Researcher: The target is a thioredoxin from Marinicauda, or possibly one domain of it: MQLSLRRAFAVMALWLCASAASLAQSPQEPRLVAATFRSDWCGPCRVLEPRLDRISADYRDAPIEFVTFDFTLGRRLGVEDLAREEGLTRLLDEERGATGFLLLVDRETGDRLARITMHYSDADIRGAFEHALAVVERRESFGL

The starting binder is a nanobody, numbered sequentially along its chain: EVQLVESGGGLVQAGGSLRLSCVASGITISDADLAWYRQPPGNERDWVATIYEDYTRYADSVKGRFTVSRDNAKNTLYLQMNSLEPEDTATYYCWDFENLIWGQGTLVTVSS

This is the structural model for those sequences.
């Protein structure tokens, strides 16, 4: 399978680079993904996005990859390519172009650890991020 | 029905300790993803601590002073609070991430 071969080669390359030189190590992709689904015409996005911006600033050094799927007409052409690059094509397909939320996703298992909407307060968003970090960190410790 | 009931709050002097309890019914606490939140008087609710299996995370303001734990036999989540400061004054709430339910809260007041 093409994706399996690509990931196998990437894993092998990272392993070999760490073994051979350490000077050429590539940054590892964070296991936890925060994927925002938005458009310019999304009413809930107007409420949620300022809160997300505030909270995400506190997590800039955390092992979280932030991804934005922008379905605004004229920008949506790159959404499928971005999902492919990030290994999130299944996630994108399952959401069917819905907008107005952020998904916290375990990239390795595909599990959705939270669906953050405009009904989340700042504390609710922070708690969701902290829970998702605990889940992913626990799984990494046990090779899950 | 899932229910969470907090208790153990009260008045304590700065530097003191309290242990809060969150008794669960309708779920098994050993399998639950749980958190403590708090709401200071006149302020918004804020996250305090989370437990997932044997992993815990804490807000920076409480690290080293607060410890979350479970007693599976009593189906209870605990928050041990040591070295309490006046800034810890708040109503403390238990939260279940799976069932999306809050407890009713327990008030902690820390006097100078």
């Amino acid at each position: 399978m093409q994706l399996s071969l690509r990931r196998a080669f990437a894993v092998m390359a990272l392993w070999l680079c760490a073994s051979a030189a350490s000077l050429a190590q590539s940054p590892q992709e964070p296991r936890l993904v925060a994927a925002t689904f938005r458009s310019d015409w999304c009413g809930p996005c107007r409420v949620l996005e300022p809160r997300l911006d505030r909270i995400s600033a506190d997590y800039r050094d955390a092992p979280i990859e932030f991804v934005t799927f922008d379905f605004t007409l004229g920008r949506r052409l790159g959404v499928e390519d971005l999902a492919r690059e990030e290994g999130l094509t299944r996630l994108l397909d399952e959401e069917r172009g819905a907008t107005g939320f952020l998904l916290l996703v375990d990239r390795e298992t595909g599990d959705r650890l939270a669906r953050i909407t405009m009904h989340y307060s700042d504390a609710d968003i922070r708690g969701a991020f902290e829970h998702a970090l605990a889940v992913v960190e626990r799984r990494e410790s046990f090779g899950l | 029905e899932v229910q969470l009931v907090e208790s153990g709050g009260g008045l304590v002097q700065a530097g003191g300790s309290l242990r809060l309890s969150c008794v669960a019914s309708g779920i098994t606490i050993s399998d639950a993803d749980l958190a403590w939140y708090r709401q200071p008087p006149g302020n918004e609710r804020d996250w305090v601590a989370t437990i997932y299996e044997d992993y815990t995370r804490y807000a920076d303001s409480v690290k080293g002073r607060f410890t979350v734990s479970r007693d599976n036999a009593k189906n209870t989540l605990y928050l041990q609070m040591n070295s309490l400061e006046p800034e810890d004054t708040a109503t403390y709430y238990c939260w279940d991430f799976e069932n999306l339910i809050w407890g009713q809260g327990t008030l902690v007041t820390v006097s100078s």

How does it sit?

Modeller: It lies along a helical stretch of the target. Every structure and outcome here is a computed prediction, untested by experiment.

The binder's framework residue Tyr37 rests on target Ala123, and Trp47 covers target Arg126, Gly127 and Glu130. Target His131 is surrounded by the binder's Asp33 in CDR1, which hydrogen-bonds to it, Thr50 in CDR2 and Phe97 in CDR3. Further along CDR2, Tyr52 lies over target Ala134, Val135 and Arg138, while Tyr55 reaches target Glu137, Arg138 and Ser141. The binder's Glu53 and Asp54 form salt bridges with target Arg138, and its Arg57 with target Glu130 and Glu137.

Researcher: Is Y55H a neutral change for binding?

Modeller: No, it's predicted to be highly detrimental. Tyr55 lies against target Glu137 and Arg138 and hydrogen-bonds to Ser141. With histidine, no reliable pose emerges. The shorter ring may miss those contacts in this setting, though that is an inference.

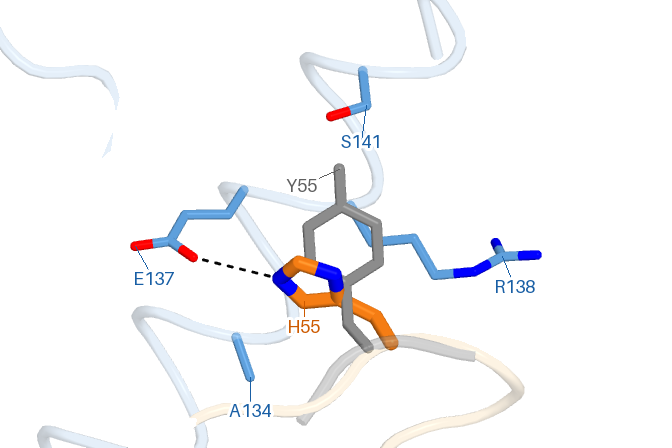
Y55H near target Glu137, Arg138 and Ser141, with the old side chain gray, the new one orange and target residues blue. Throughout, dashed lines are the polar contacts of just the one model drawn; the text counts only contacts that most of the models share.

Researcher: Say we engineer in Y55F and R57K. Gain, loss or no real change?

Modeller: A large predicted loss, with no dependable pose. Phenylalanine lacks the hydroxyl Tyr55 can offer target Ser141. Lysine keeps Arg57's charge but has fewer hydrogen-bond donors for target Glu130 and Glu137. This variant cannot separate the two effects.

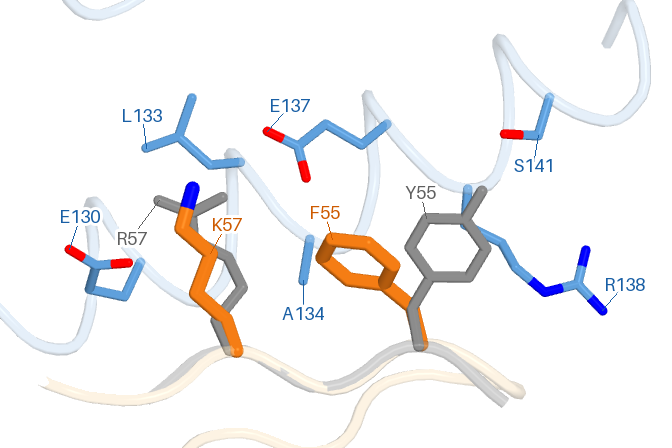
Y55F and R57K laid onto the earlier pose, near target Glu130, Glu137 and Ser141.

Researcher: Should Y52V count as a gain of binding?

Modeller: Yes, it's predicted to gain, and is carried forward. Valine keeps Tyr52's contacts with target Ala134 and Val135 but no longer reaches Arg138, and the binder's Asp54 also stops packing against that arginine. A compact hydrophobic side chain probably suits this small nonpolar patch better than a bulky ring.

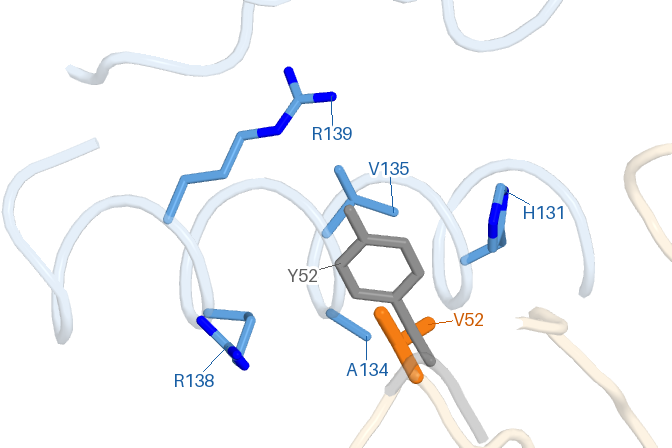
Y52V beside target Ala134, Val135 and Arg138.

Researcher: In your view, is R57K with F97R a gain or a loss?

Modeller: Seemingly a heavy loss against the best design so far, as the prediction finds no convincing pose. Besides altering the salt bridges at binder position 57, it puts a positive charge where Phe97 covers target Gly127 and His131. Either could be responsible.

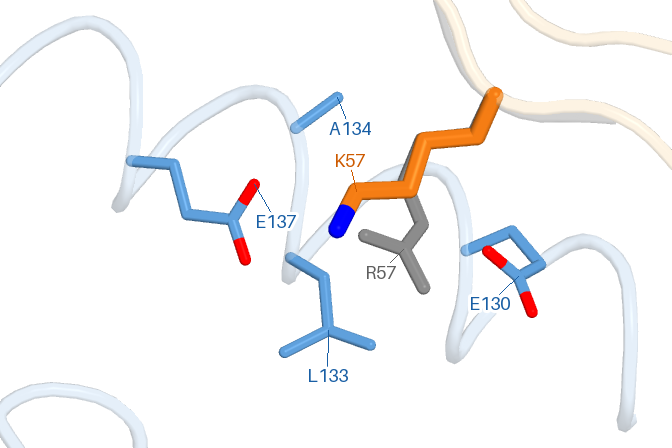
R57K laid onto the earlier pose, near target Glu130 and Glu137.

Researcher: Would you expect T50R to help the binder engage?

Modeller: No, it should hinder engagement badly. Thr50 sits against target His131, and with arginine the placement becomes uncertain. A long, charged side chain may simply not fit there.

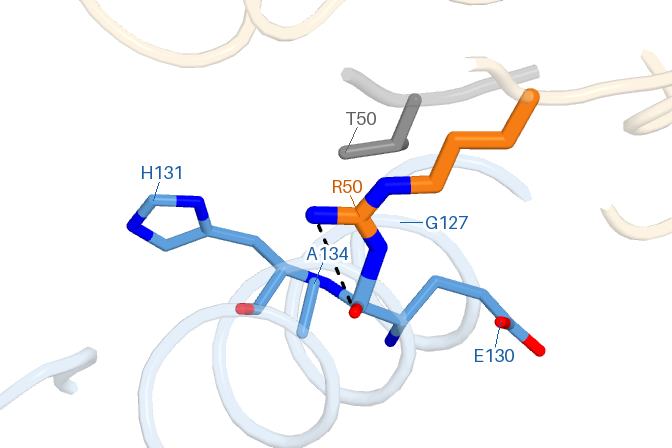
T50R near target Glu130 and His131.

Researcher: Is Y55H together with F97Y neutral?

Modeller: No, the pair is predicted to be beneficial, and both edits stay. His55 keeps Tyr55's contacts with target Glu137 and Arg138, adds Ala134 and hydrogen-bonds to Glu137. Tyr97 still covers target Gly127 and His131, and gains a hydrogen bond to the Gly127 backbone. Meanwhile, binder Thr50 loses contact with target His131, and Arg57 stops packing on target Glu130.

The new hydrogen bonds may help, but neither edit can claim the credit. Y55H fared badly earlier, without Val52 or Tyr97, so its effect seems to depend on context.

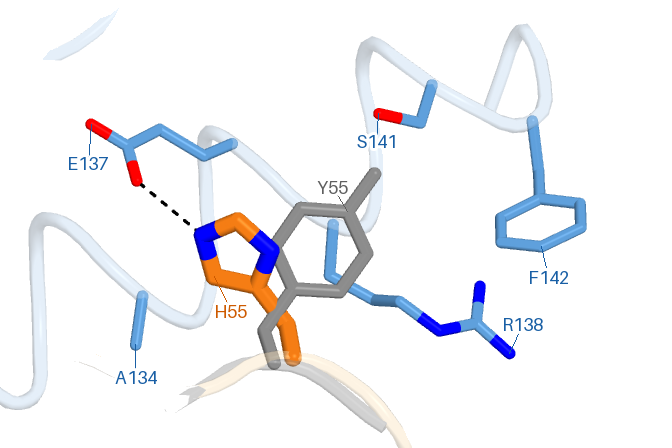
Y55H among target Ala134, Glu137 and Arg138.

Researcher: Say we add E53D and R57N. Gain, loss or no real change?

Modeller: A steep predicted loss, without a trustworthy pose. Aspartate shortens Glu53's reach toward target Arg138, and neutral asparagine cannot replace Arg57's salt bridges to target Glu130 and Glu137. Their separate costs are unknown.

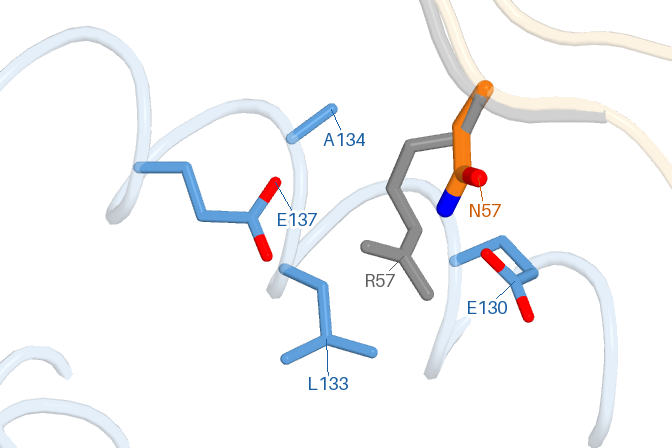
R57N laid onto the earlier pose, near target Glu130 and Glu137.

Researcher: Should Y97V with L100K be considered a gain?

Modeller: Yes, a predicted gain, making this the best design so far. Val97 touches only target His131, giving up Tyr97's packing and hydrogen bond at Gly127, while binder Thr50 regains His131. CDR3 position 100 has no steady target contact as leucine or lysine. The contacts don't clearly explain the gain or assign it to either edit, but that hydrogen bond appears dispensable.

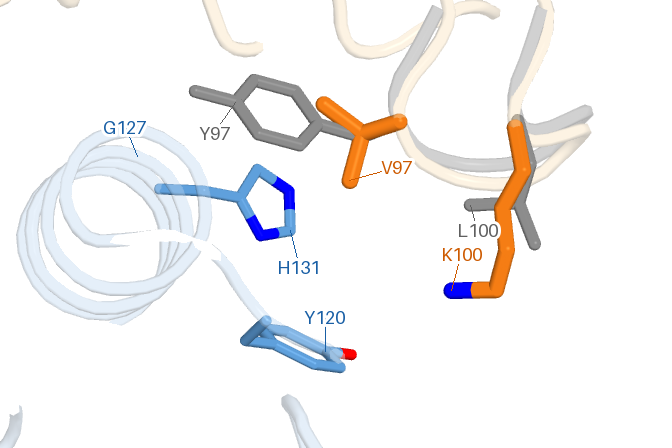
Y97V and L100K with target Tyr120, Gly127 and His131.

Researcher: Do you see E53D with R57T as a gain or a loss?

Modeller: Seemingly a major loss, with no settled pose predicted. Threonine is too short and uncharged to mimic Arg57, which pairs with target Glu130 and Glu137 and lies across Leu133 and Ala134. Shortening Glu53, the partner of target Arg138, may contribute too.

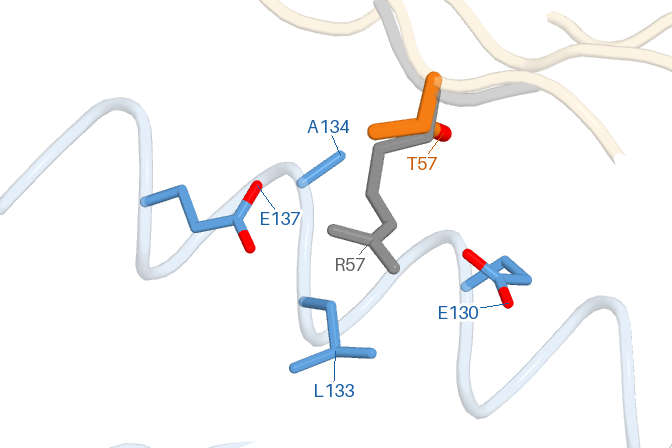
R57T laid onto the earlier pose, near target Glu130, Leu133, Ala134 and Glu137.

Researcher: Would you expect R57K with K100Y to help?

Modeller: No, it should hinder engagement considerably. Lys57 keeps both salt bridges and rests on target Glu130, Leu133 and Ala134, losing only the packing on Glu137. Tyr100 just grazes target Tyr120, where Lys100 has no steady contact. Such small differences hardly explain so large a drop.

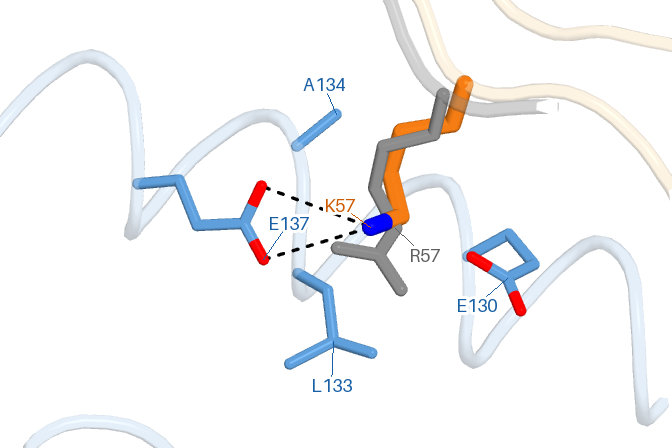
R57K beside target Glu130, Leu133, Ala134 and Glu137.

Researcher: Is D33M neutral for binding?

Modeller: No, it's predicted to be very detrimental. Methionine still touches target His131 and adds Val135, but loses Asp33's hydrogen bond to the histidine. That polar partnership is probably worth more than the extra hydrophobic contact.

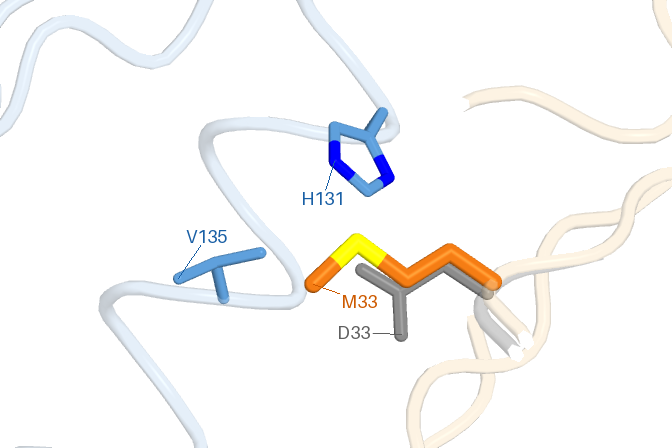
D33M beside target His131 and Val135.

Researcher: Say we make R57K alone. Gain, loss or no real change?

Modeller: A large predicted loss, with no reliable pose. This isolates the edit and suggests that charge alone is insufficient. Arginine's broad, flat guanidinium group probably spans target Glu130 and Glu137 better than lysine's single amino group, even when lysine reaches both.

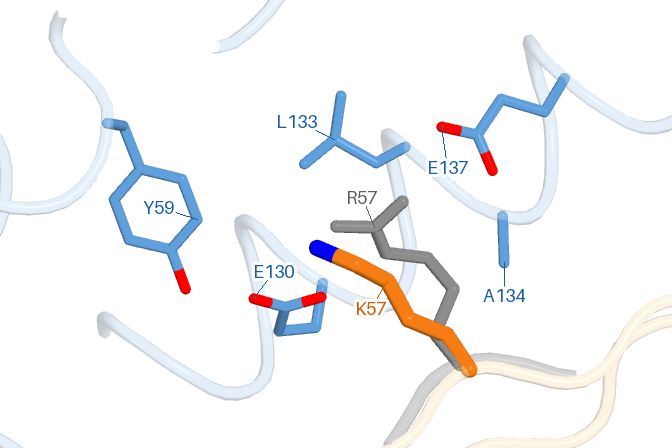
R57K laid onto the earlier pose, near target Glu130 and Glu137.

Researcher: Should D33G with V52L count as a gain?

Modeller: No, it's predicted to lose a great deal of binding, and its placement is unresolved. Glycine removes the side chain that bonds to target His131, while leucine adds bulk where Val52 meets target Ala134 and Val135. Either may matter.

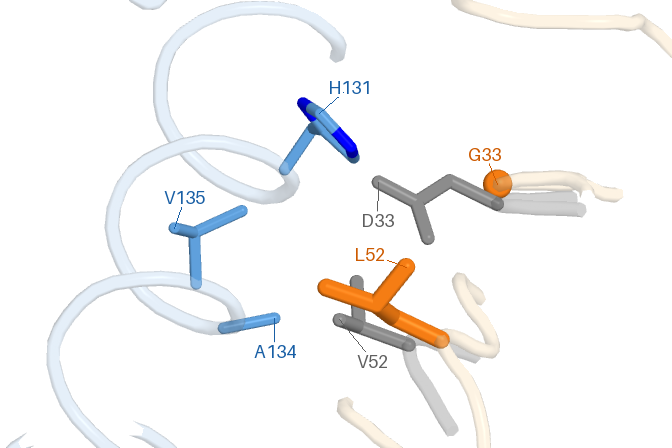
D33G and V52L near target His131, Ala134 and Val135.

Researcher: How do you read D33N with T50Y, gain or loss?

Modeller: Seemingly a severe loss, with no credible pose predicted. Both binder positions contact target His131. Asparagine can hydrogen-bond but lacks aspartate's charge, and tyrosine may crowd the space threonine occupies. The effects can't be told apart.

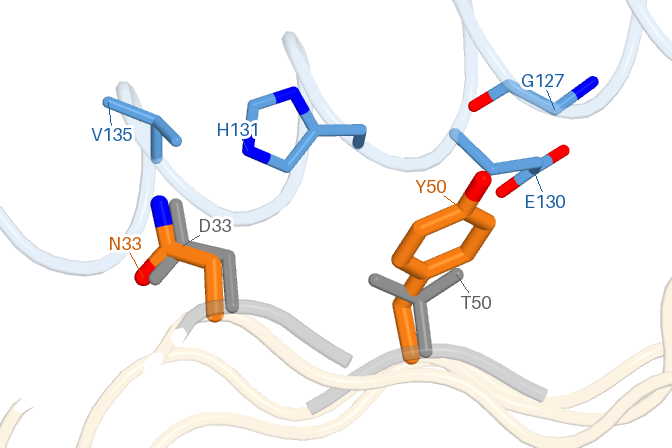
D33N and T50Y around target His131.

Researcher: Would you expect R57M to help engagement?

Modeller: No, it should hinder it greatly, and no firm pose emerges. Methionine could in principle cover target Leu133 and Ala134 as Arg57 does, but cannot form salt bridges with Glu130 and Glu137. A long nonpolar side chain appears insufficient.

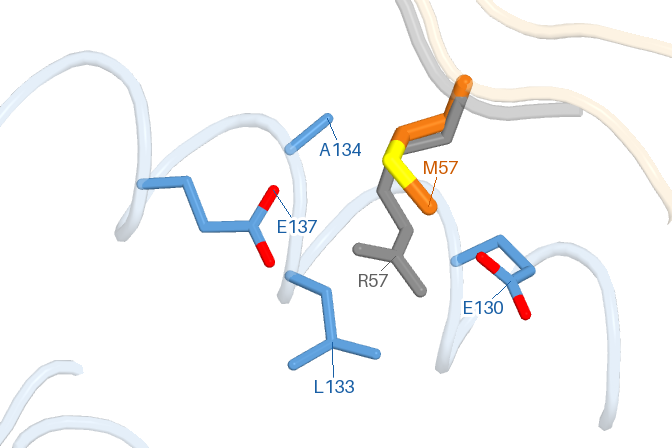
R57M laid onto the earlier pose, near target Glu130, Leu133, Ala134 and Glu137.

Researcher: Which design is best overall?

Modeller: The one carrying Y52V, Y55H, F97V and L100K. Its interface is confidently modelled, and it is predicted to bind far better than the start: EVQLVESGGGLVQAGGSLRLSCVASGITISDADLAWYRQPPGNERDWVATIVEDHTRYADSVKGRFTVSRDNAKNTLYLQMNSLEPEDTATYYCWDVENKIWGQGTLVTVSS

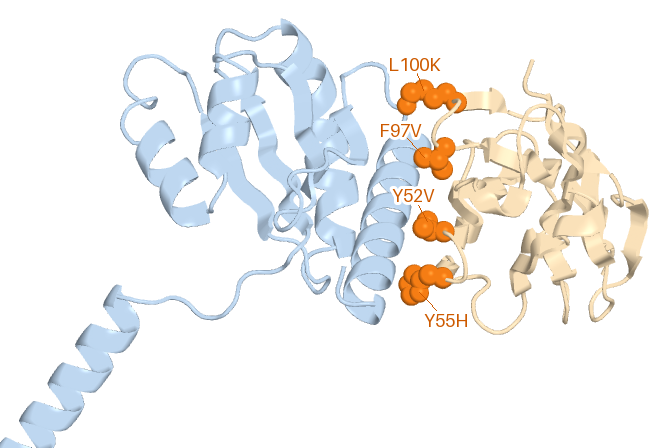
The final complex, with the target pale blue, the binder pale orange and side chains that differ from the start as orange spheres.

Researcher: What does this target want from a binder?

Modeller: The predictions favor arginine at binder position 57, bridging target Glu130 and Glu137. Around target His131, they favor a hydrogen-bonding aspartate at 33 and a small threonine at 50, with valine sufficient at 97. Compact valine at 52 suits target Ala134 and Val135.

Histidine at 55 can bond to target Glu137, though it succeeds only alongside other edits. Glu53 pairs with target Arg138 and is worth keeping, although it is never changed alone. Framework Tyr37 and Trp47 supply packing but go untested, and Lys100 makes no steady contact.

The predictions argue against replacing Arg57, even with lysine, putting bulky residues at 50, or trading Asp33's hydrogen bond for hydrophobic contact.